Researcher: The target is a PAS domain-containing protein from Rhodospirillales: MFRKRLPLSDLTAPLTDVLDHWRARGGEDLACAWSQFEMHFLPPQVLPTTLVIDVFDDVNANKYRFWGSKMTLIHGKDMTGRSPYELSPPELAEDLRKQHLEIRENRAACAHVLGFALESGLTQTHTILRLPLSDDSQSVSHIVGVVWYSPETLKRLEKKGLGSLFGP
The starting design is a 66-residue minibinder: MLEININIKIKQISDKEWYAQIKEIITKDGETVPQTLYEDVSTKEEAIQFVIDYLKDLAKLLEILN

A model of the two together, with the target as the first chain:
Amino acid sequence: MFRKRLPLSDLTAPLTDVLDHWRARGGEDLACAWSQFEMHFLPPQVLPTTLVIDVFDDVNANKYRFWGSKMTLIHGKDMTGRSPYELSPPELAEDLRKQHLEIRENRAACAHVLGFALESGLTQTHTILRLPLSDDSQSVSHIVGVVWYSPETLKRLEKKGLGSLFGP
Amino acid sequence: MLEININIKIKQISDKEWYAQIKEIITKDGETVPQTLYEDVSTKEEAIQFVIDYLKDLAKLLEILN
């Protein structure tokens, strides 16, 4: 597994629509509150691979508020109400912890390309856009993650899941 | 005030070709956003599952809105 930062200017639809939505809801220097984000107006095609995390001072208390239906298929479990750091493999969980701490510190939208090796030997990539929200205009209270897969990648992951990439 | 209007179309194109379309119109506090999503699939079961998954995600979303 690898992770590379992607400049926001390199995003494509529908992630650009998600980013534009987030910008329209937030102020220039601060993310919008959860109540202002109005997730119901996001493009509906992203919801199956969208995540929302409740963020707390203790990162170990973070938990999924929303877990898109295709994320269950890909990861093999519905993580709603559970810690991101319970995800398999441990390498993914550690990477997520680093990302959630970084976005909490930076208080800025960010995007990355993630790469995984498949059982076929091919490397598959997908993009994640992470958007901080702030209920008090000072600390990050939520992280919205929108994952976008190529159709080919999504079809493979639906059949095999990420778990098949890392065990047995 | 929140209002959600959904139109669902499932169509068999051929023996192994199915089409599913969802047109959603969501209105909240005077703002109205119409959107369409669709999928081409091989079986009736896949077309139905696309709609079920959409409704599941929508229901989960509605549970977390204030």
How does it sit?

Modeller: All structures and binding outcomes here are computed estimates, and none has been measured. The binder's second and third strands cover target H40, F41 and P44. Its helix sets D57, K60, L61 and I64 against a surface that includes target W34, M39, F66 and S69, with binder L65 in the loop beyond. Each candidate is made from the template, meaning the best design so far.

Researcher: Does L65→H leave the binder's affinity intact?

Modeller: No, predicted affinity drops sharply. The leucine rests against target H40. With histidine, the binder cannot be placed reliably, so there are no new contacts to explain the loss.

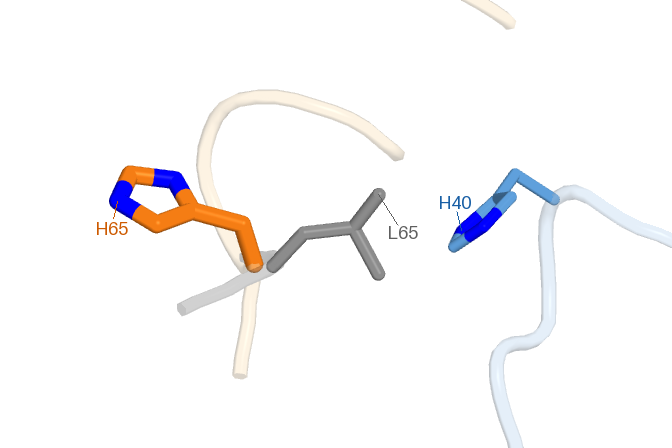
L65→H beside target H40, with the old side chain gray, the new one orange and the target's residues blue. Each close-up shows one of several predicted models, with close polar atoms joined by dashes; the text counts only contacts that most of the models share.

Researcher: If E31→K went into the binder, would the complex be more or less stable?

Modeller: More stable, by prediction. On the third strand, glutamate forms a salt bridge with target R25 but lies near the negative E38. Lysine reverses this, pairing with E38 and lying near the positive R25, while still touching target F41. That suggests E38 is the more useful partner. This candidate becomes the template.

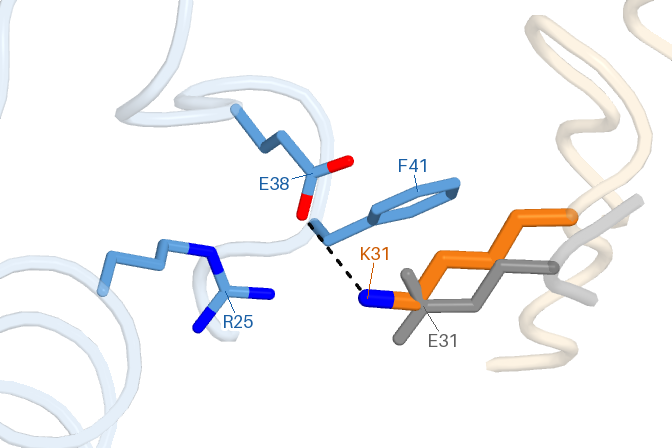
E31→K with target R25, E38 and F41.

Researcher: Is it true that K28→Y would leave binding unaffected?

Modeller: No, binding is expected to drop. This second-strand lysine lies against target H40, and tyrosine reaches both H40 and F41. The added contact does not explain the decline, and the template keeps K28.

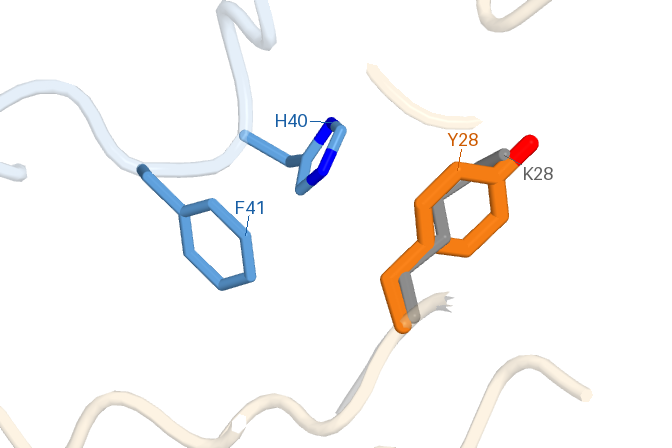
K28→Y with target H40 and F41.

Researcher: What does D57→S do to complex formation?

Modeller: It is predicted to be strongly disfavoured. From the helix, aspartate touches target L47 and hydrogen-bonds to the backbone and side chain of S69. The shorter serine meets only target P48. Losing those bonds probably outweighs a new contact between binder D53 and target K70.

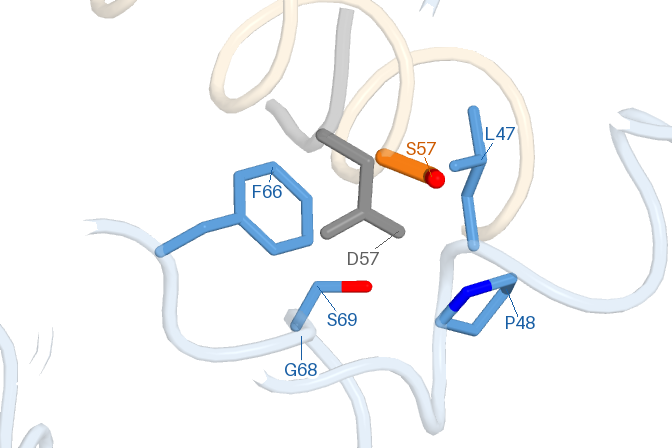
D57→S with target L47, P48 and S69.

Researcher: Is affinity preserved with V33→M?

Modeller: Yes, predicted affinity is about the same. Valine and methionine both lean on target F41 from the third strand, so the longer hydrophobic side chain finds no new partner. The template keeps valine.

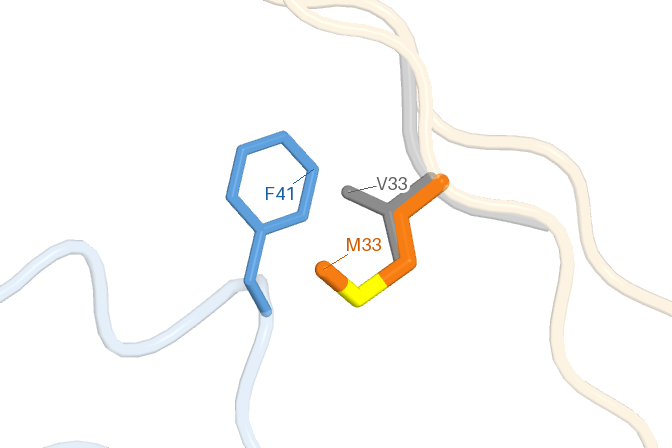
V33→M beside target F41.

Researcher: Would L65→R make the complex more or less stable?

Modeller: Far less stable, as modelled. Arginine gives up leucine's contact with target H40 and only grazes W34. Binder N66 gains a hydrogen bond to the backbone of target W34, apparently too little to replace the lost packing.

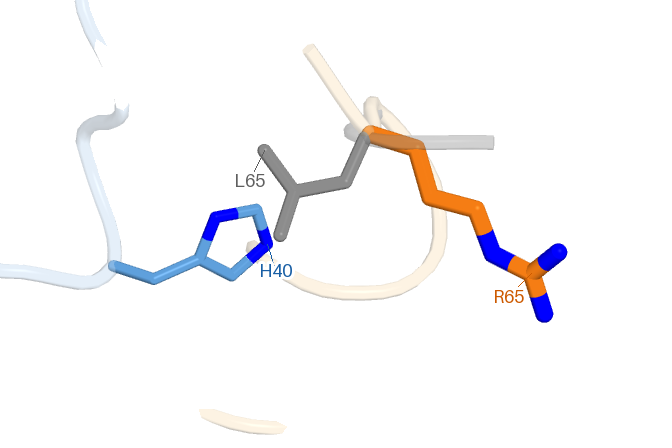
L65→R beside target H40.

Researcher: Would binding be unaffected by K60→Y?

Modeller: No, predicted binding falls steeply. This helix lysine lies against target F66, hydrogen-bonds to T80 and the W67 backbone, and forms a salt bridge with D78. The tyrosine candidate has no dependable bound arrangement. A bulky ring may fit poorly here, but that is conjecture.

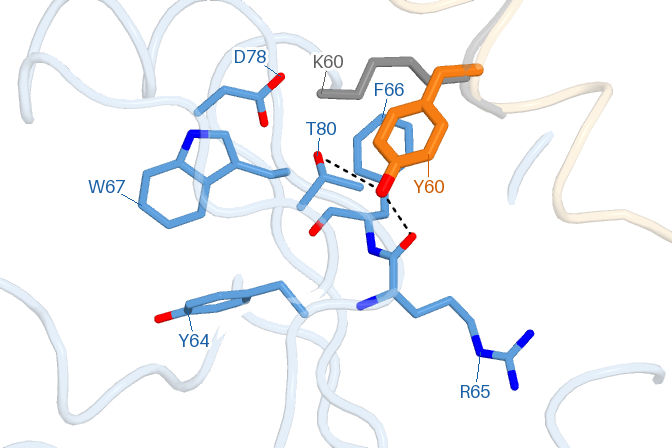
K60→Y with target F66, W67, D78 and T80.

Researcher: What is the prediction for complex formation with D57→E?

Modeller: It is predicted to be disfavoured. Glutamate keeps the hydrogen bonds to target S69 and the L47 contact, and adds P48. However, binder K60 loses its links to target D78 and T80, and binder I64 loses target R65. The charge is unchanged, so the extra length may be shifting the helix.

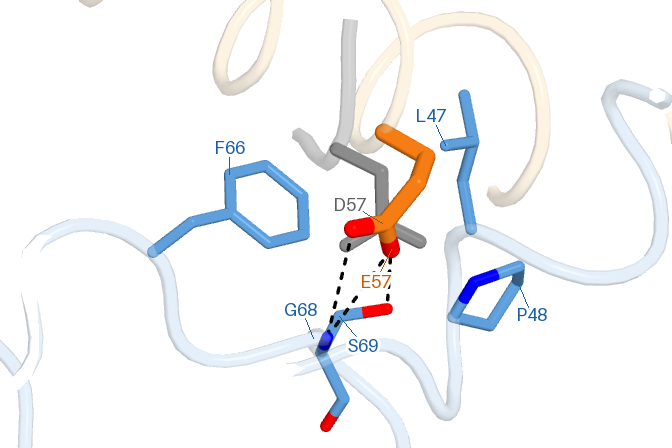
D57→E with target L47, P48 and S69.

Researcher: Does K31→H leave affinity intact?

Modeller: No, computed affinity drops. Lysine's salt bridge with target E38 and its contact with F41 both disappear, and histidine finds no lasting partner, although binder K28 now touches F41. Being shorter and mostly uncharged, histidine is probably a poor match for E38. The template keeps K31.

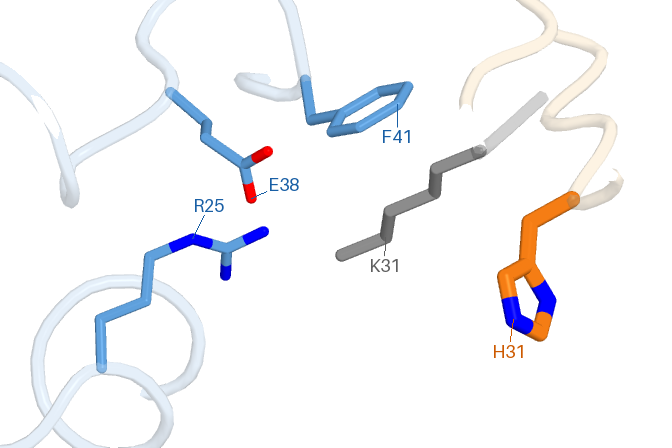
K31→H with target R25, E38 and F41.

Researcher: With L37→W, would the complex be more or less stable?

Modeller: Less stable, in the prediction. This third-strand leucine sits against target P44, and tryptophan extends to Q45 as well. Binder Y54 and D57 gain contacts with target P44 and P48 respectively, while binder E24 loses P44. The large ring seems to rearrange its surroundings, though the contacts give no clear reason for the loss.

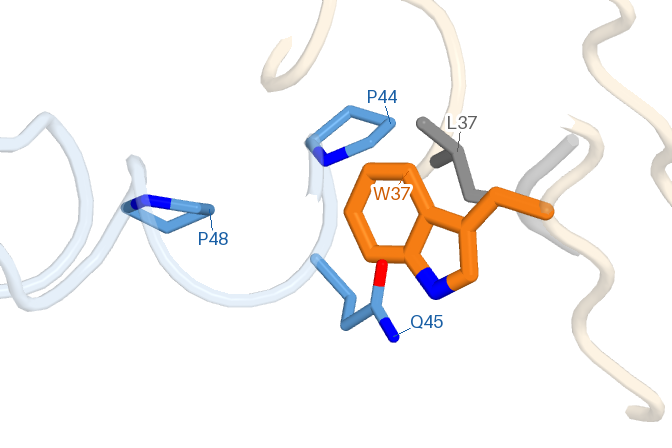
L37→W with target P44, Q45 and P48.

Researcher: Is it true that L65→P would make no difference to binding?

Modeller: No, modelled binding drops a long way. Proline makes a backbone hydrogen bond to target W34 but loses leucine's contact with H40. Arginine loses that contact too, and histidine also fares badly, which suggests that leucine's fit against H40 matters.

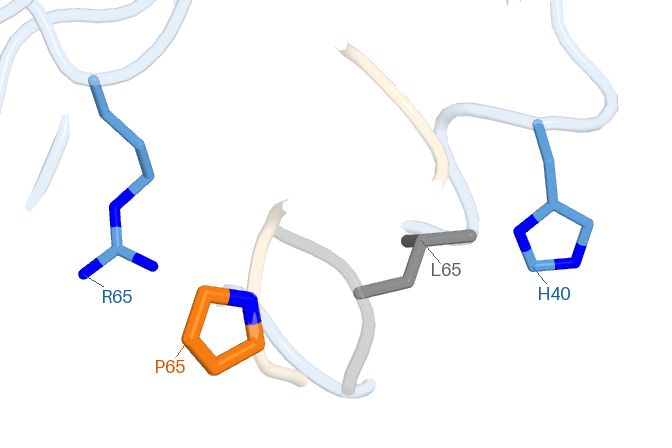
L65→P with target H40 and R65.

Researcher: How does V33→K affect complex formation?

Modeller: It is predicted to be favoured. Lysine keeps valine's contact with target F41 and adds a hydrogen bond to that residue's backbone. Nearby, binder K31 settles against target E38 and is no longer close to R25. Since methionine offers length without a gain, the charged, hydrogen-bonding tip is the likely cause. This candidate becomes the template, carrying K31 and K33.

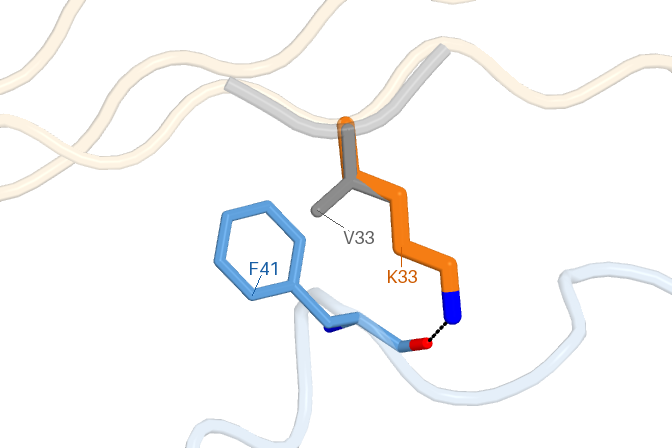
V33→K beside target F41.

Researcher: Does affinity hold up with L61→N?

Modeller: No, it is predicted to drop. This helix leucine nestles against target M39 and H40. Asparagine still touches M39 and hydrogen-bonds to its backbone, but lets go of H40. The hydrogen bonds from binder K60 to target T80 and from binder I64 to target W34 also go. The site seems to prefer hydrophobic bulk to a polar amide.

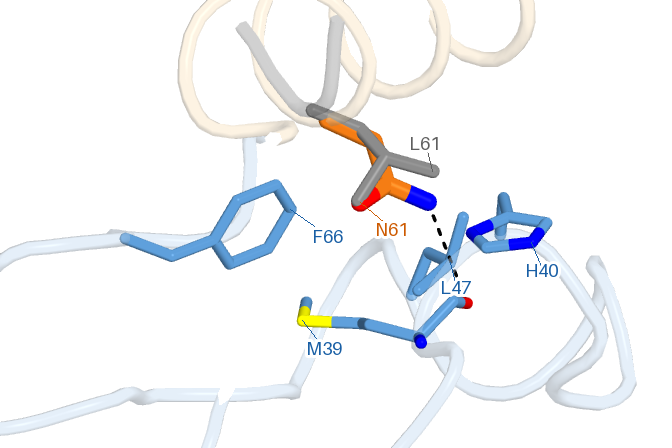
L61→N with target M39, H40, L47 and F66.

Researcher: If D57→S went into the current template, would the complex be more or less stable?

Modeller: Less stable, as computed. Here serine touches target L47 and P48 and keeps a hydrogen bond to S69, but lacks aspartate's bond to the S69 backbone. Binder D53 gains a salt bridge with target K70, while binder I64 loses its bond to target W34. The partial hold on S69 may be why the penalty is milder than before.

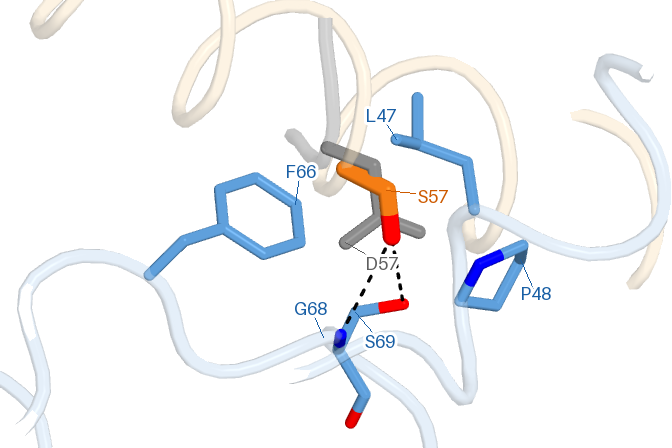
D57→S with target L47, P48 and S69.

Researcher: Would Q35→N leave binding as it is?

Modeller: No, binding is expected to weaken. From the third strand, glutamine hydrogen-bonds to the backbone of target F41 and L42 and touches P44. Asparagine keeps only the P44 contact, and the bond from binder I64 to target W34 is lost too. One carbon shorter, the side chain probably cannot bring its amide within reach of the backbone.

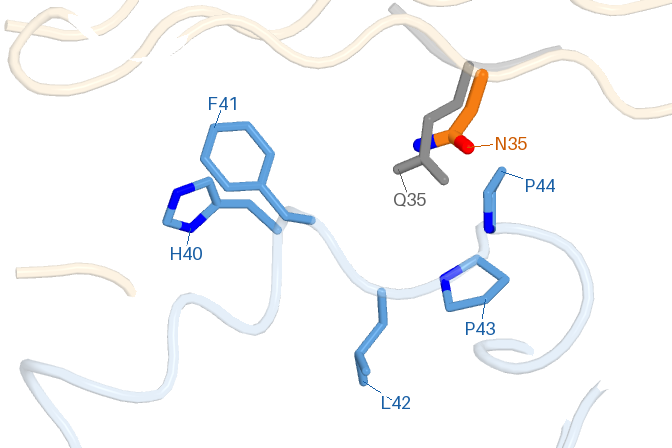
Q35→N with target F41, L42 and P44.

Researcher: What outcome does K33→I have for complex formation?

Modeller: It is predicted to be disfavoured. Isoleucine still touches target F41, but its side chain cannot hydrogen-bond to the backbone. Binder K31 also loses its packing against target E38 and sits near R25 again. This undoes the changes that come with K33, supporting the idea that its tip matters.

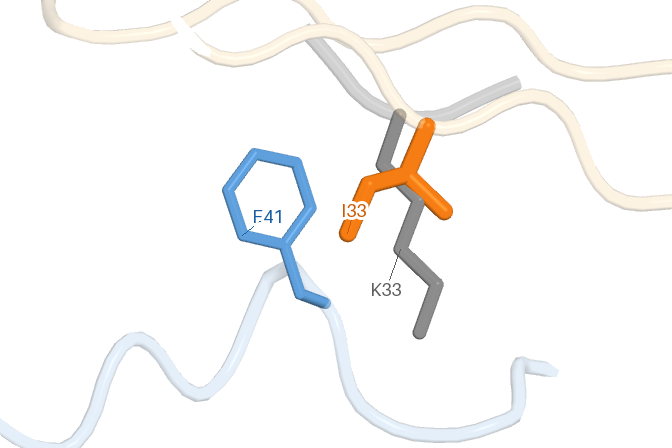
K33→I beside target F41.

Researcher: Does K60→V leave the binder's affinity intact?

Modeller: Yes, predicted affinity is essentially unchanged. Valine keeps the contact with target F66 while giving up lysine's polar links to W67, D78 and T80. Those links apparently add little overall, perhaps because water satisfies the same groups nearly as well. The template keeps K60.

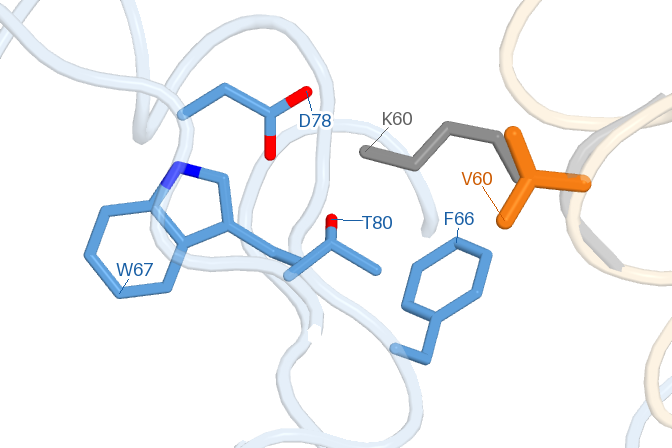
K60→V with target F66, W67, D78 and T80.

Researcher: Which design comes out best overall?

Modeller: The one carrying E31→K/V33→K, which is predicted to bind far better than the start and has a confidently modelled interface. Its sequence is: MLEININIKIKQISDKEWYAQIKEIITKDGKTKPQTLYEDVSTKEEAIQFVIDYLKDLAKLLEILN

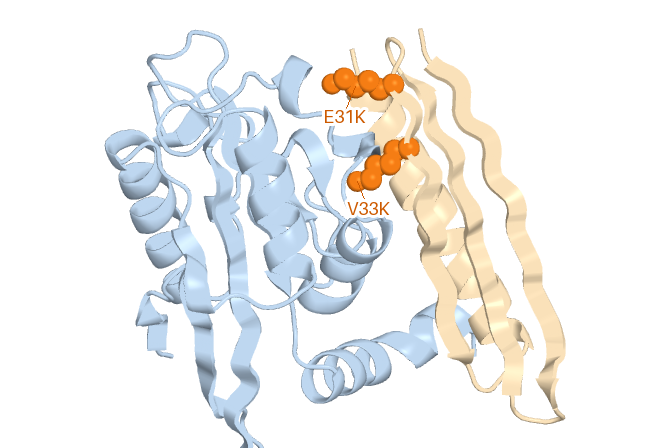
The whole final complex, with the target pale blue, the binder pale orange and the E31→K/V33→K side chains as orange spheres.

Researcher: So what does this target want from a binder?

Modeller: Along the binder's third strand, the predictions favour long side chains with polar tips: lysine at 31 to pair with target E38, and lysine at 33 and glutamine at 35 to reach the target backbone around F41 and L42. In the helix and the loop after it, they favour aspartate at 57 to hold target S69, and leucines at 61 and 65 against target H40. Binder position 60 accepts lysine or valine against target F66, but not tyrosine.

The predictions argue against replacing binder L65 with histidine, arginine or proline, lengthening or shortening D57, shortening Q35, or putting asparagine at 61. Hydrophobic residues at 33 miss the backbone hydrogen bond, and the aromatic substitutions at 28 and 37 lower predicted binding even though they touch more of the target.